Mutating an antibody Fv against a Nevskiaceae glutaredoxin family protein

The target is a glutaredoxin family protein from Nevskiaceae: MPAPGRTRLLLLSRPGCCLCDELEEDLLAEFGPGRFELERADVDSRPDWKQAYGLRIPVLLGESGQVLSEGRFDPERVGAALGASGAL

The starting Fv, with its heavy and light chains each numbered sequentially: VH: QVQLVQSGAEVKKPGSSVKVSCKASGYTFTKSVISWVRQAPGQGLEYLGYIEPSSGSPNYNEKFKGRVTITADKSTSTAYMELSSLRSEDTAVYYCARGSEDSGNFGDLDVWGQGTMVTVSS VL: DVVMTQSPLSLPVTLGQPASISCRSSQSDLNLNLKEYLNWFQQRPGQSPRRLIYKISNRASGVPDRFSGSGSGTDFTLKISRVEAEDVGVYYCMQNFLLPLTFGQGTKLEIK

Computed backbone of the complex, before any changes:
Amino acid sequence: MPAPGRTRLLLLSRPGCCLCDELEEDLLAEFGPGRFELERADVDSRPDWKQAYGLRIPVLLGESGQVLSEGRFDPERVGAALGASGAL
Amino acid sequence: QVQLVQSGAEVKKPGSSVKVSCKASGYTFTKSVISWVRQAPGQGLEYLGYIEPSSGSPNYNEKFKGRVTITADKSTSTAYMELSSLRSEDTAVYYCARGSEDSGNFGDLDVWGQGTMVTVSS
Amino acid sequence: DVVMTQSPLSLPVTLGQPASISCRSSQSDLNLNLKEYLNWFQQRPGQSPRRLIYKISNRASGVPDRFSGSGSGTDFTLKISRVEAEDVGVYYCMQNFLLPLTFGQGTKLEIK
């Protein structure tokens, strides 16, 4: 049987966003690719995302939609979310 | 240190356009967002929109949709705001402001330019 | 648009006395996160605005500790524990939770 799923993270971003690439790079450097599944999405693709997150991109969201990082990578909040999933 | 330096005051006729520049220094231009805010004489602050220099993506307050254009030039670390079809009500000081690096939210406007007075009169 | 309402709009204060400025958000949703997205700015006469407080209660770098922010829900307060002559100016609250960013009307603090 496959292992229980890794924590799913959503990175709200825009095409060509260097800050978004930097946040993803920092995330991978800190925790490695095996501790989470990352989806990138365009913040402008949904009106509710654009209105709420447009000045806050890059925004990293956890599984319940909680903000784990915005603007810059927050290793403490992300680490807490990954630890809550039991991934160590 | 971090600085935003804006272009000089402008006097314009109704129906014309104005383009205000905002040159950034003391930080990596592509690591933040530049917002534009205006202040009519004796009045409060009104948000125009922003530019994200890394992606070139702007956003505009719907109140000004169709009249405002916000851009950035990464090679000169300069943001621009152009307002067209000027009216006397557009007479204001126009500020650029950058998003905070210390709060993790680019809507936290931590450094402001000196302001550019735009006067629209016949 | 989120409407930010300040009171009072004019605040004459004696030097050395405390001052308090209120800001209320039209965003009525008590389950929203405005408490991390409320900011205060000071605009001294003839100057650009200067960030004082972000995330309701965090002082910006270089802001004296006589300035403090508090609040929850839709009601927020900026306090100055002892007003000094350099504090003369207009104070604005601002929300950065939803676009467009919106400011209060401003509170003009004067020394009487």
């Amino acid at each position: 049987m496959p292992a229980p799923g890794r924590t799913r993270l959503l990175l709200l971003s825009r095409p060509g966003c260097c800050l978004c690439d930097e946040l993803e790079e920092d995330l991978l450097a800190e925790f490695g690719p095996g501790r989470f599944e990352l989806e990138r999405a365009d913040v402008d693709s949904r009106p509710d995302w654009k209105q709420a997150y447009g000045l806050r991109i890059p925004v990293l969201l956890g599984e319940s939609g909680q903000v784990l990082s915005e603007g810059r990578f927050d290793p403490e909040r992300v680490g807490a979310a990954l630890g809550a999933s039991g991934a160590l | 240190q971090v600085q935003l330096v804006q272009s000089g005051a402008e006097v314009k006729k109704p129906g014309s356009s104005v383009k205000v520049s905002c040159k950034a220094s003391g930080y990596t231009f592509t690591k933040s967002v530049i917002s534009w805010v205006r202040q009519a004489p004796g009045q409060g602050l009104e948000y125009l929109g922003y530019i994200e220099p890394s992606s070139g993506s702007p956003n505009y307050n719907e109140k000004f949709k169709g009249r405002v254009t916000i851009t950035a030039d990464k090679s000169t670390s300069t943001a621009y705001m152009e307002l067209s079809s000027l009216r006397s009500e557009d007479t204001a000081v126009y500020y650029c402001a950058r998003g905070s690096e210390d709060s993790g939210n680019f809507g936290d406007l931590d450094v402001w330019g000196q302001g550019t007075m735009v006067t629209v009169s016949s | 648009d989120v409407v930010m309402t300040q009171s009072p709009l004019s605040l004459p204060v004696t030097l050395g006395q405390p001052a308090s400025i209120s800001c209320r958000s039209s965003q009525s949703d008590l389950n929203l996160n405005l408490k991390e997205y409320l900011n205060w700015f000071q605009q001294r006469p003839g100057q650009s605005p200067r960030r004082l407080i972000y995330k309701i209660s965090n002082r910006a770098s270089g802001v004296p500790d006589r300035f403090s922010g508090s609040g929850s829900g839709t009601d927020f307060t900026l306090k100055i524990s002892r007003v000094e002559a350099e504090d003369v100016g207009v104070y604005y609250c601002m929300q950065n939770f939803l676009l467009p960013l919106t400011f209060g009307q401003g509170t003009k603090l004067e020394i009487k």

All structures and effects described here come from a prediction model, not from measurement, and real binding may differ.

1. Is light N33D worth making? Prediction: Not for binding; no change is expected. Neither asparagine nor aspartate holds a steady contact with the target from this CDR-L1 position, so the new charge appears to have no partner. The starting design remains the current lead.

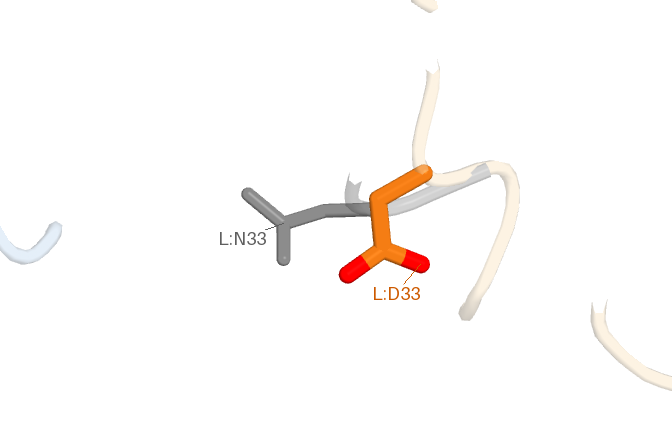
Light N33D, with the old side chain gray and the new one orange; target residues, blue in other close-ups, are too distant to be drawn. In every panel, a dashed line is a polar contact in that particular model; only those that persist from model to model count as bonds in the text.

2. Can heavy Y50T/N105I out-bind the current lead? Prediction: No, it falls far short. Heavy Y50 in CDR-H2 hydrogen-bonds to target R14 and the G54 backbone and lies against G54 and L55, while heavy N105 in CDR-H3 only grazes target L55, R56 and E70. The variant cannot be placed reliably on the target. Threonine probably lacks the tyrosine's reach, but this trial does not separate the two mutations.

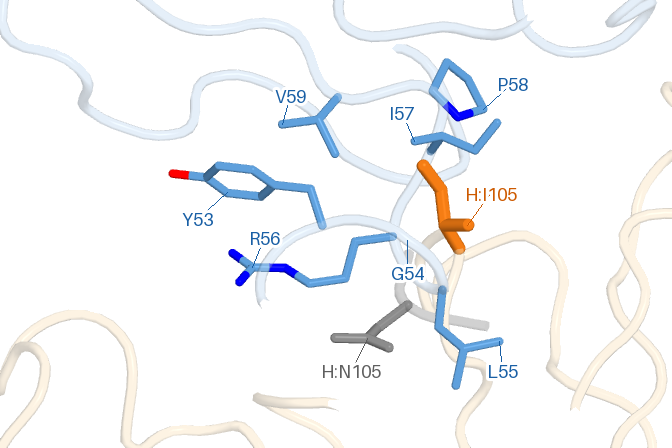
Heavy N105I, overlaid on the earlier design's pose, beside target residues Y53 through V59.

3. Does light L101F show enhanced affinity over the current lead? Prediction: No, greatly diminished. Light L101 in CDR-L3 makes a hydrophobic contact with target L55, and with phenylalanine no dependable complex emerges. The rigid ring may be too bulky for the space around L55.

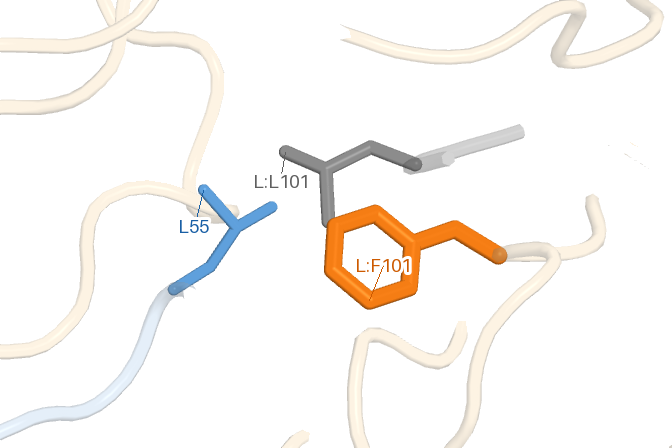
Light L101F beside target L55.

4. Is heavy S32W/light L101F worth trying? Prediction: Probably not; binding is expected to fall sharply. Heavy S32 in CDR-H1 has no lasting target contact, whereas light L101 rests on target L55. The variant's placement is again uncertain. Since L101F alone gives a large predicted loss, little can be learned about the tryptophan.

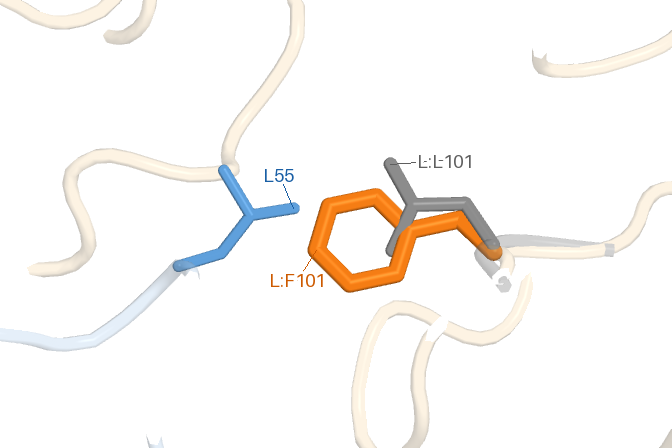
Light L101F in the double mutant, overlaid on the earlier design's pose, with target L55.

5. Can light F97L bind more tightly than the current lead? Prediction: No, it ties. At this CDR-L3 position, both residues merely brush target Q51, A52 and R56, which suggests that the aromatic ring adds little. The current lead keeps its phenylalanine.

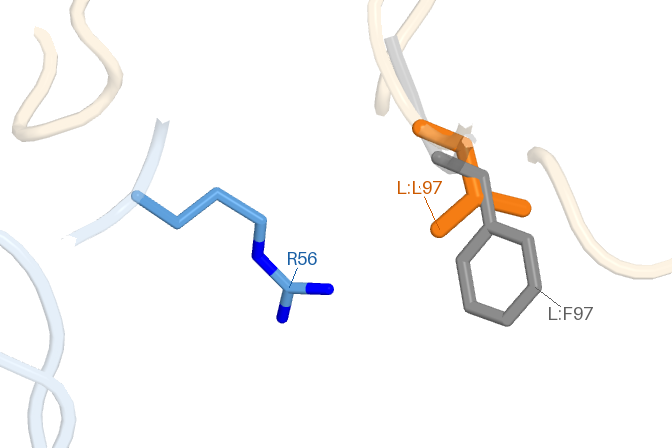
Light F97L near target R56.

6. Does heavy S57R raise affinity above that of the current lead? Prediction: Yes, it does. The CDR-H2 serine touches target R14 and hydrogen-bonds to it. Arginine gives up that bond, but lies against target R14 and P15 and forms salt bridges with D42 and D44. Reaching these acidic residues seems to outweigh placing a positive charge near R14. The variant becomes the current lead.

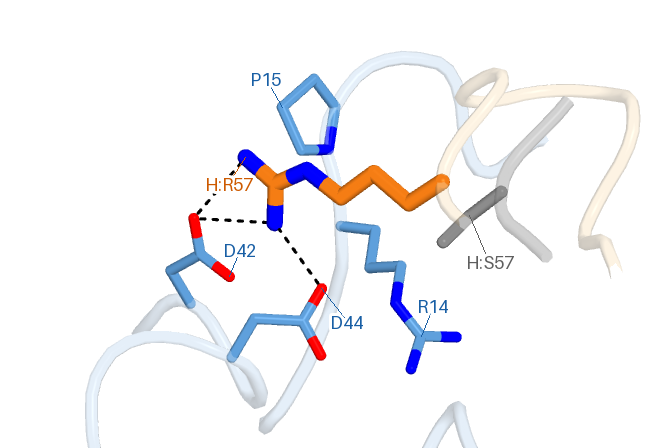
Heavy S57R with target R14, P15, D42 and D44.

7. Would heavy V33I be worthwhile? Prediction: Probably not; binding is expected to fall. Both valine and isoleucine press against target L55 from CDR-H1, so the contacts do not explain the loss. The extra carbon may crowd an already close fit.

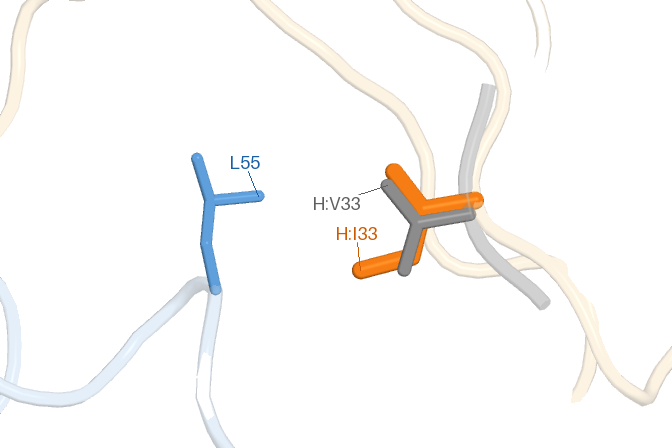
Heavy V33I beside target L55.

8. Can heavy G104A out-bind the current lead? Prediction: No, it falls well behind. The CDR-H3 glycine skims target R56, E70 and G71; alanine makes similarly faint contact with L19, L55, R56, I57 and G71. Such light contacts hardly account for so large a drop. The loop may need a backbone shape that glycine adopts more easily.

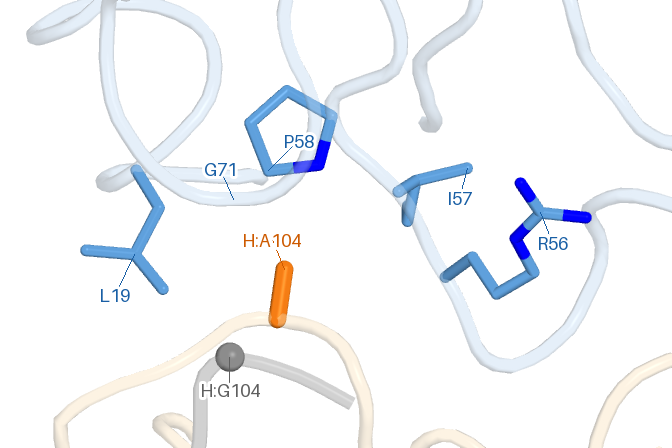
Heavy G104A, with the old binder overlaid on the new pose, among target L19, R56, I57, P58 and G71.

9. Does light Y37R show enhanced affinity over the current lead? Prediction: No, comparable. The CDR-L1 tyrosine lies against target R56 and E70 and hydrogen-bonds to both. Arginine forms a salt bridge with E70 and still touches R56, but now brings a like charge close to it. Attraction and repulsion may cancel, and the mutation is not kept.

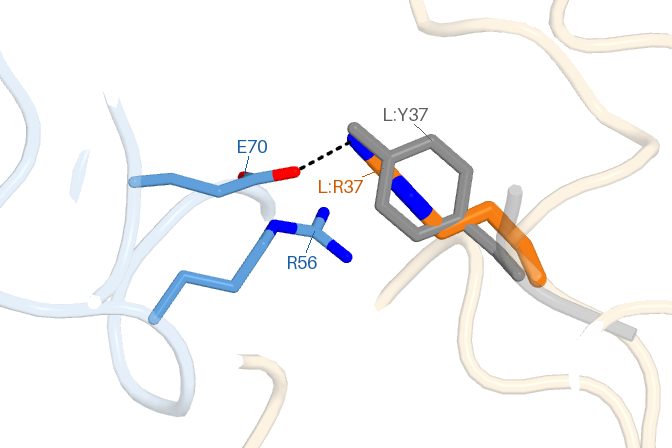
Light Y37R with target R56 and E70.

10. Is heavy G107A/light L99V worth making? Prediction: Probably not; a steep fall in binding is expected. Heavy G107 in CDR-H3 just reaches target L55. Light L99 in CDR-L3 sits against target Q51 and L55 and is tied to Q51 by backbone hydrogen bonding. The variant has no trustworthy bound arrangement. A stiffer heavy loop or the shorter, beta-branched valine could be responsible, but neither is tested alone.

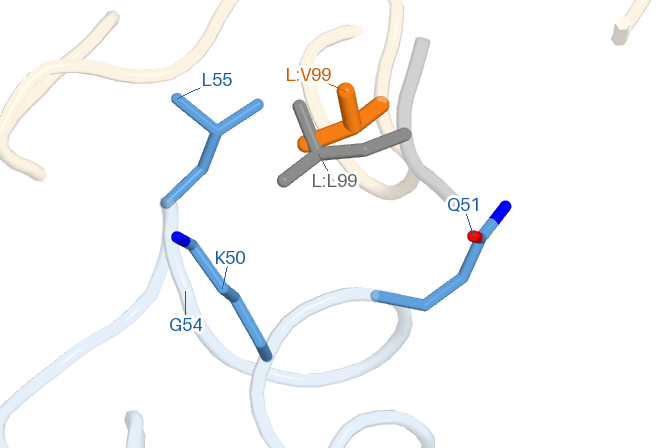
Light L99V with target K50, Q51, G54 and L55.

11. Can heavy N105L bind more tightly than the current lead? Prediction: No, it falls far short. The asparagine has only glancing contact with target L55, R56 and E70, yet with leucine the model cannot settle on a complex. A nonpolar side chain may be poorly suited to the charged R56 and E70, or may disturb CDR-H3.

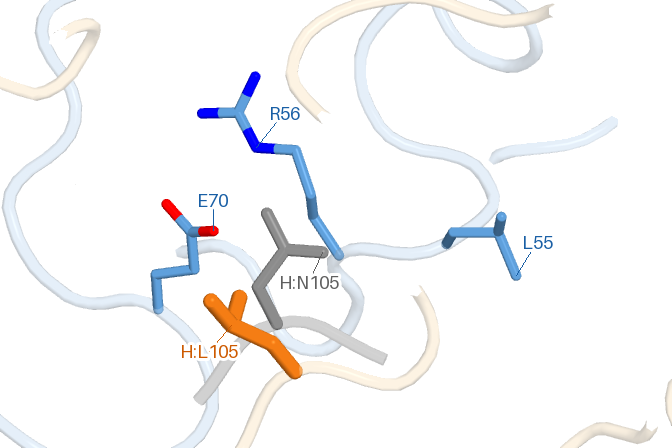
Heavy N105L near target L55, R56 and E70.

12. Does heavy N105W improve on the current lead's affinity? Prediction: No, it is greatly diminished. The asparagine's faint contacts again give way to an uncertain placement. Isoleucine (in a double mutant), leucine and tryptophan all fare badly here, suggesting that the position needs a compact, polar residue.

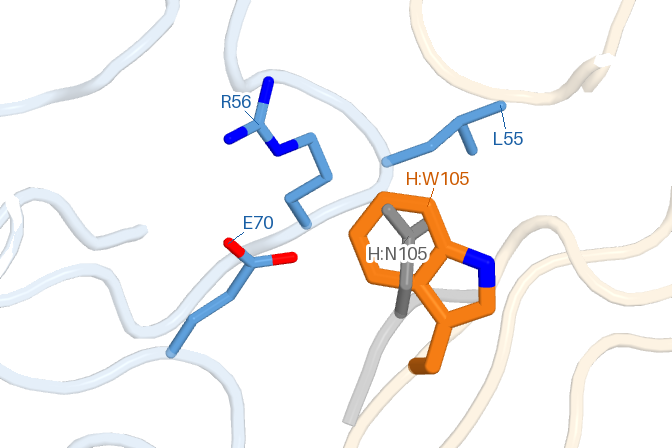
Heavy N105W near target L55, R56 and E70.

13. Is heavy E52D worth trying? Prediction: Probably, yes. A gain in binding is expected. The CDR-H2 glutamate forms a salt bridge with target R14; aspartate keeps it and also nestles against R14. Nearby, heavy S54 gains contact with target G16, so the shorter side chain may let the loop sit closer. The mutation joins heavy S57R in the current lead.

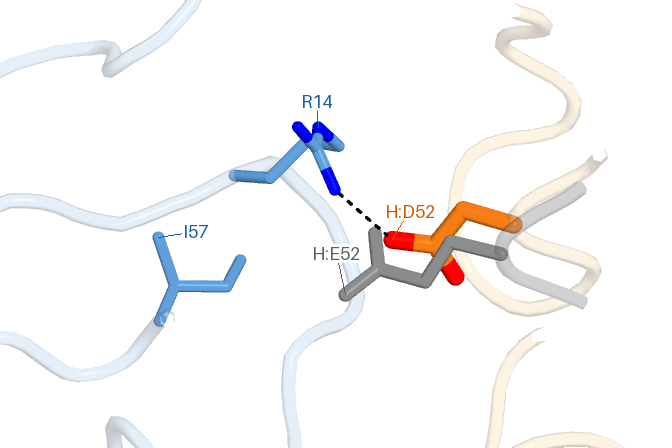
Heavy E52D with target R14 and I57.

14. Can light E36A/Y37N out-bind the current lead? Prediction: Yes, it can. In CDR-L1, light position 36 has no steady target contact before or after. Light N37 keeps the tyrosine's hydrogen bond to target E70 but loses its bond and packing with R56. Elsewhere, light D29 gains a salt bridge with target R56, light N31 meets target V67, and heavy K31 meets target C18. Smaller side chains may let the interface resettle, though neither mutation can be credited alone. Both enter the current lead.

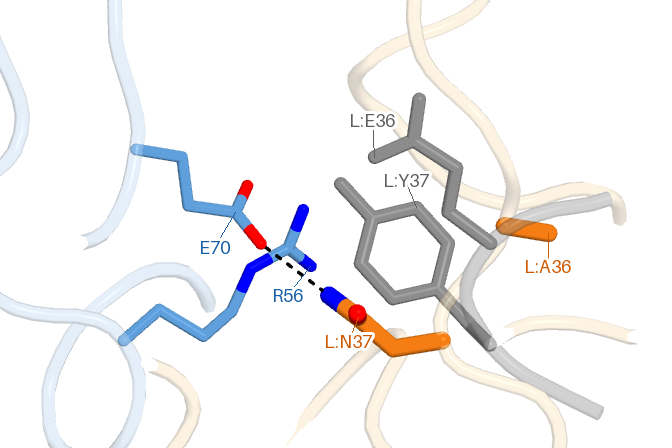
Light E36A/Y37N with target R56 and E70.

15. Does heavy R57Y show enhanced affinity over the current lead? Prediction: No, greatly diminished. Arginine's salt bridges with target D42 and D44 and its packing against R14 and P15 disappear, and tyrosine only grazes D44. Heavy S54 also loses contact with target G16, and heavy E101 loses a backbone hydrogen bond to target R72. As in trial 6, a long, positive side chain appears valuable here, and arginine stays.

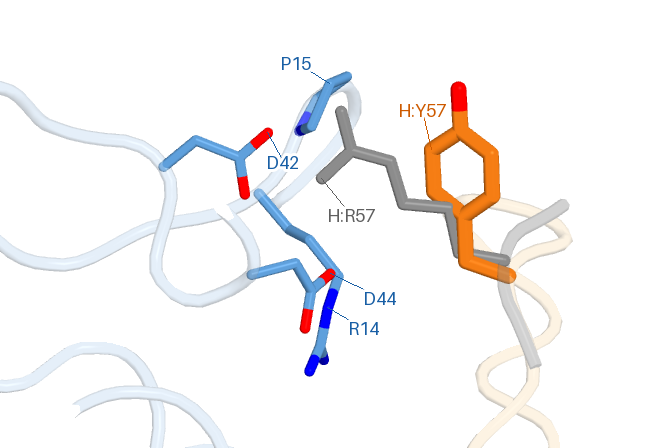
Heavy R57Y with target R14, P15, D42 and D44.

The best design overall carries heavy E52D/S57R and light E36A/Y37N. It is predicted to bind far better than the start, with moderate confidence in its modelled interface.

Its sequence is: VH: QVQLVQSGAEVKKPGSSVKVSCKASGYTFTKSVISWVRQAPGQGLEYLGYIDPSSGRPNYNEKFKGRVTITADKSTSTAYMELSSLRSEDTAVYYCARGSEDSGNFGDLDVWGQGTMVTVSS VL: DVVMTQSPLSLPVTLGQPASISCRSSQSDLNLNLKANLNWFQQRPGQSPRRLIYKISNRASGVPDRFSGSGSGTDFTLKISRVEAEDVGVYYCMQNFLLPLTFGQGTKLEIK

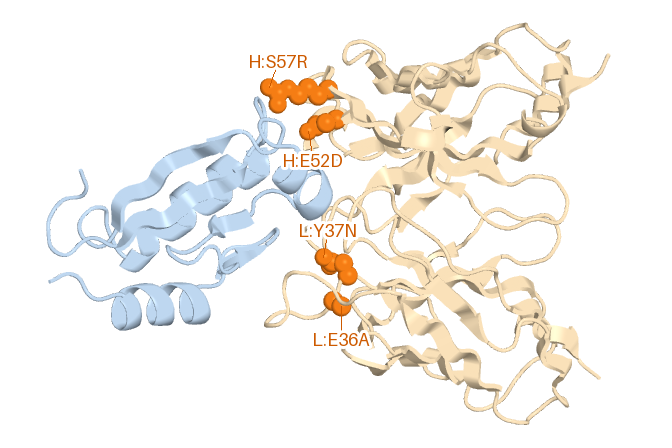
The whole final complex, with the target pale blue, the binder pale orange and the side chains that differ from the start as orange spheres.

The predictions favor a binder that surrounds target L55 with closely fitting hydrophobic and aromatic side chains: heavy V33, Y50 and F106, and light L99 and L101. Around this core they favor matched charges, with a short acid at heavy 52 for target R14, an arginine at heavy 57 for target D42 and D44, and light D29 facing target R56. A hydrogen-bonding asparagine at light 37, tested together with alanine at light 36, suits target E70.

The predictions argue against added bulk at heavy 33 or light 101, hydrophobic replacements for heavy N105, alanine in place of heavy G104, and tyrosine at heavy 57. Heavy Y50, heavy G107 and light L99 also seem best left alone, although that evidence comes only from paired mutations.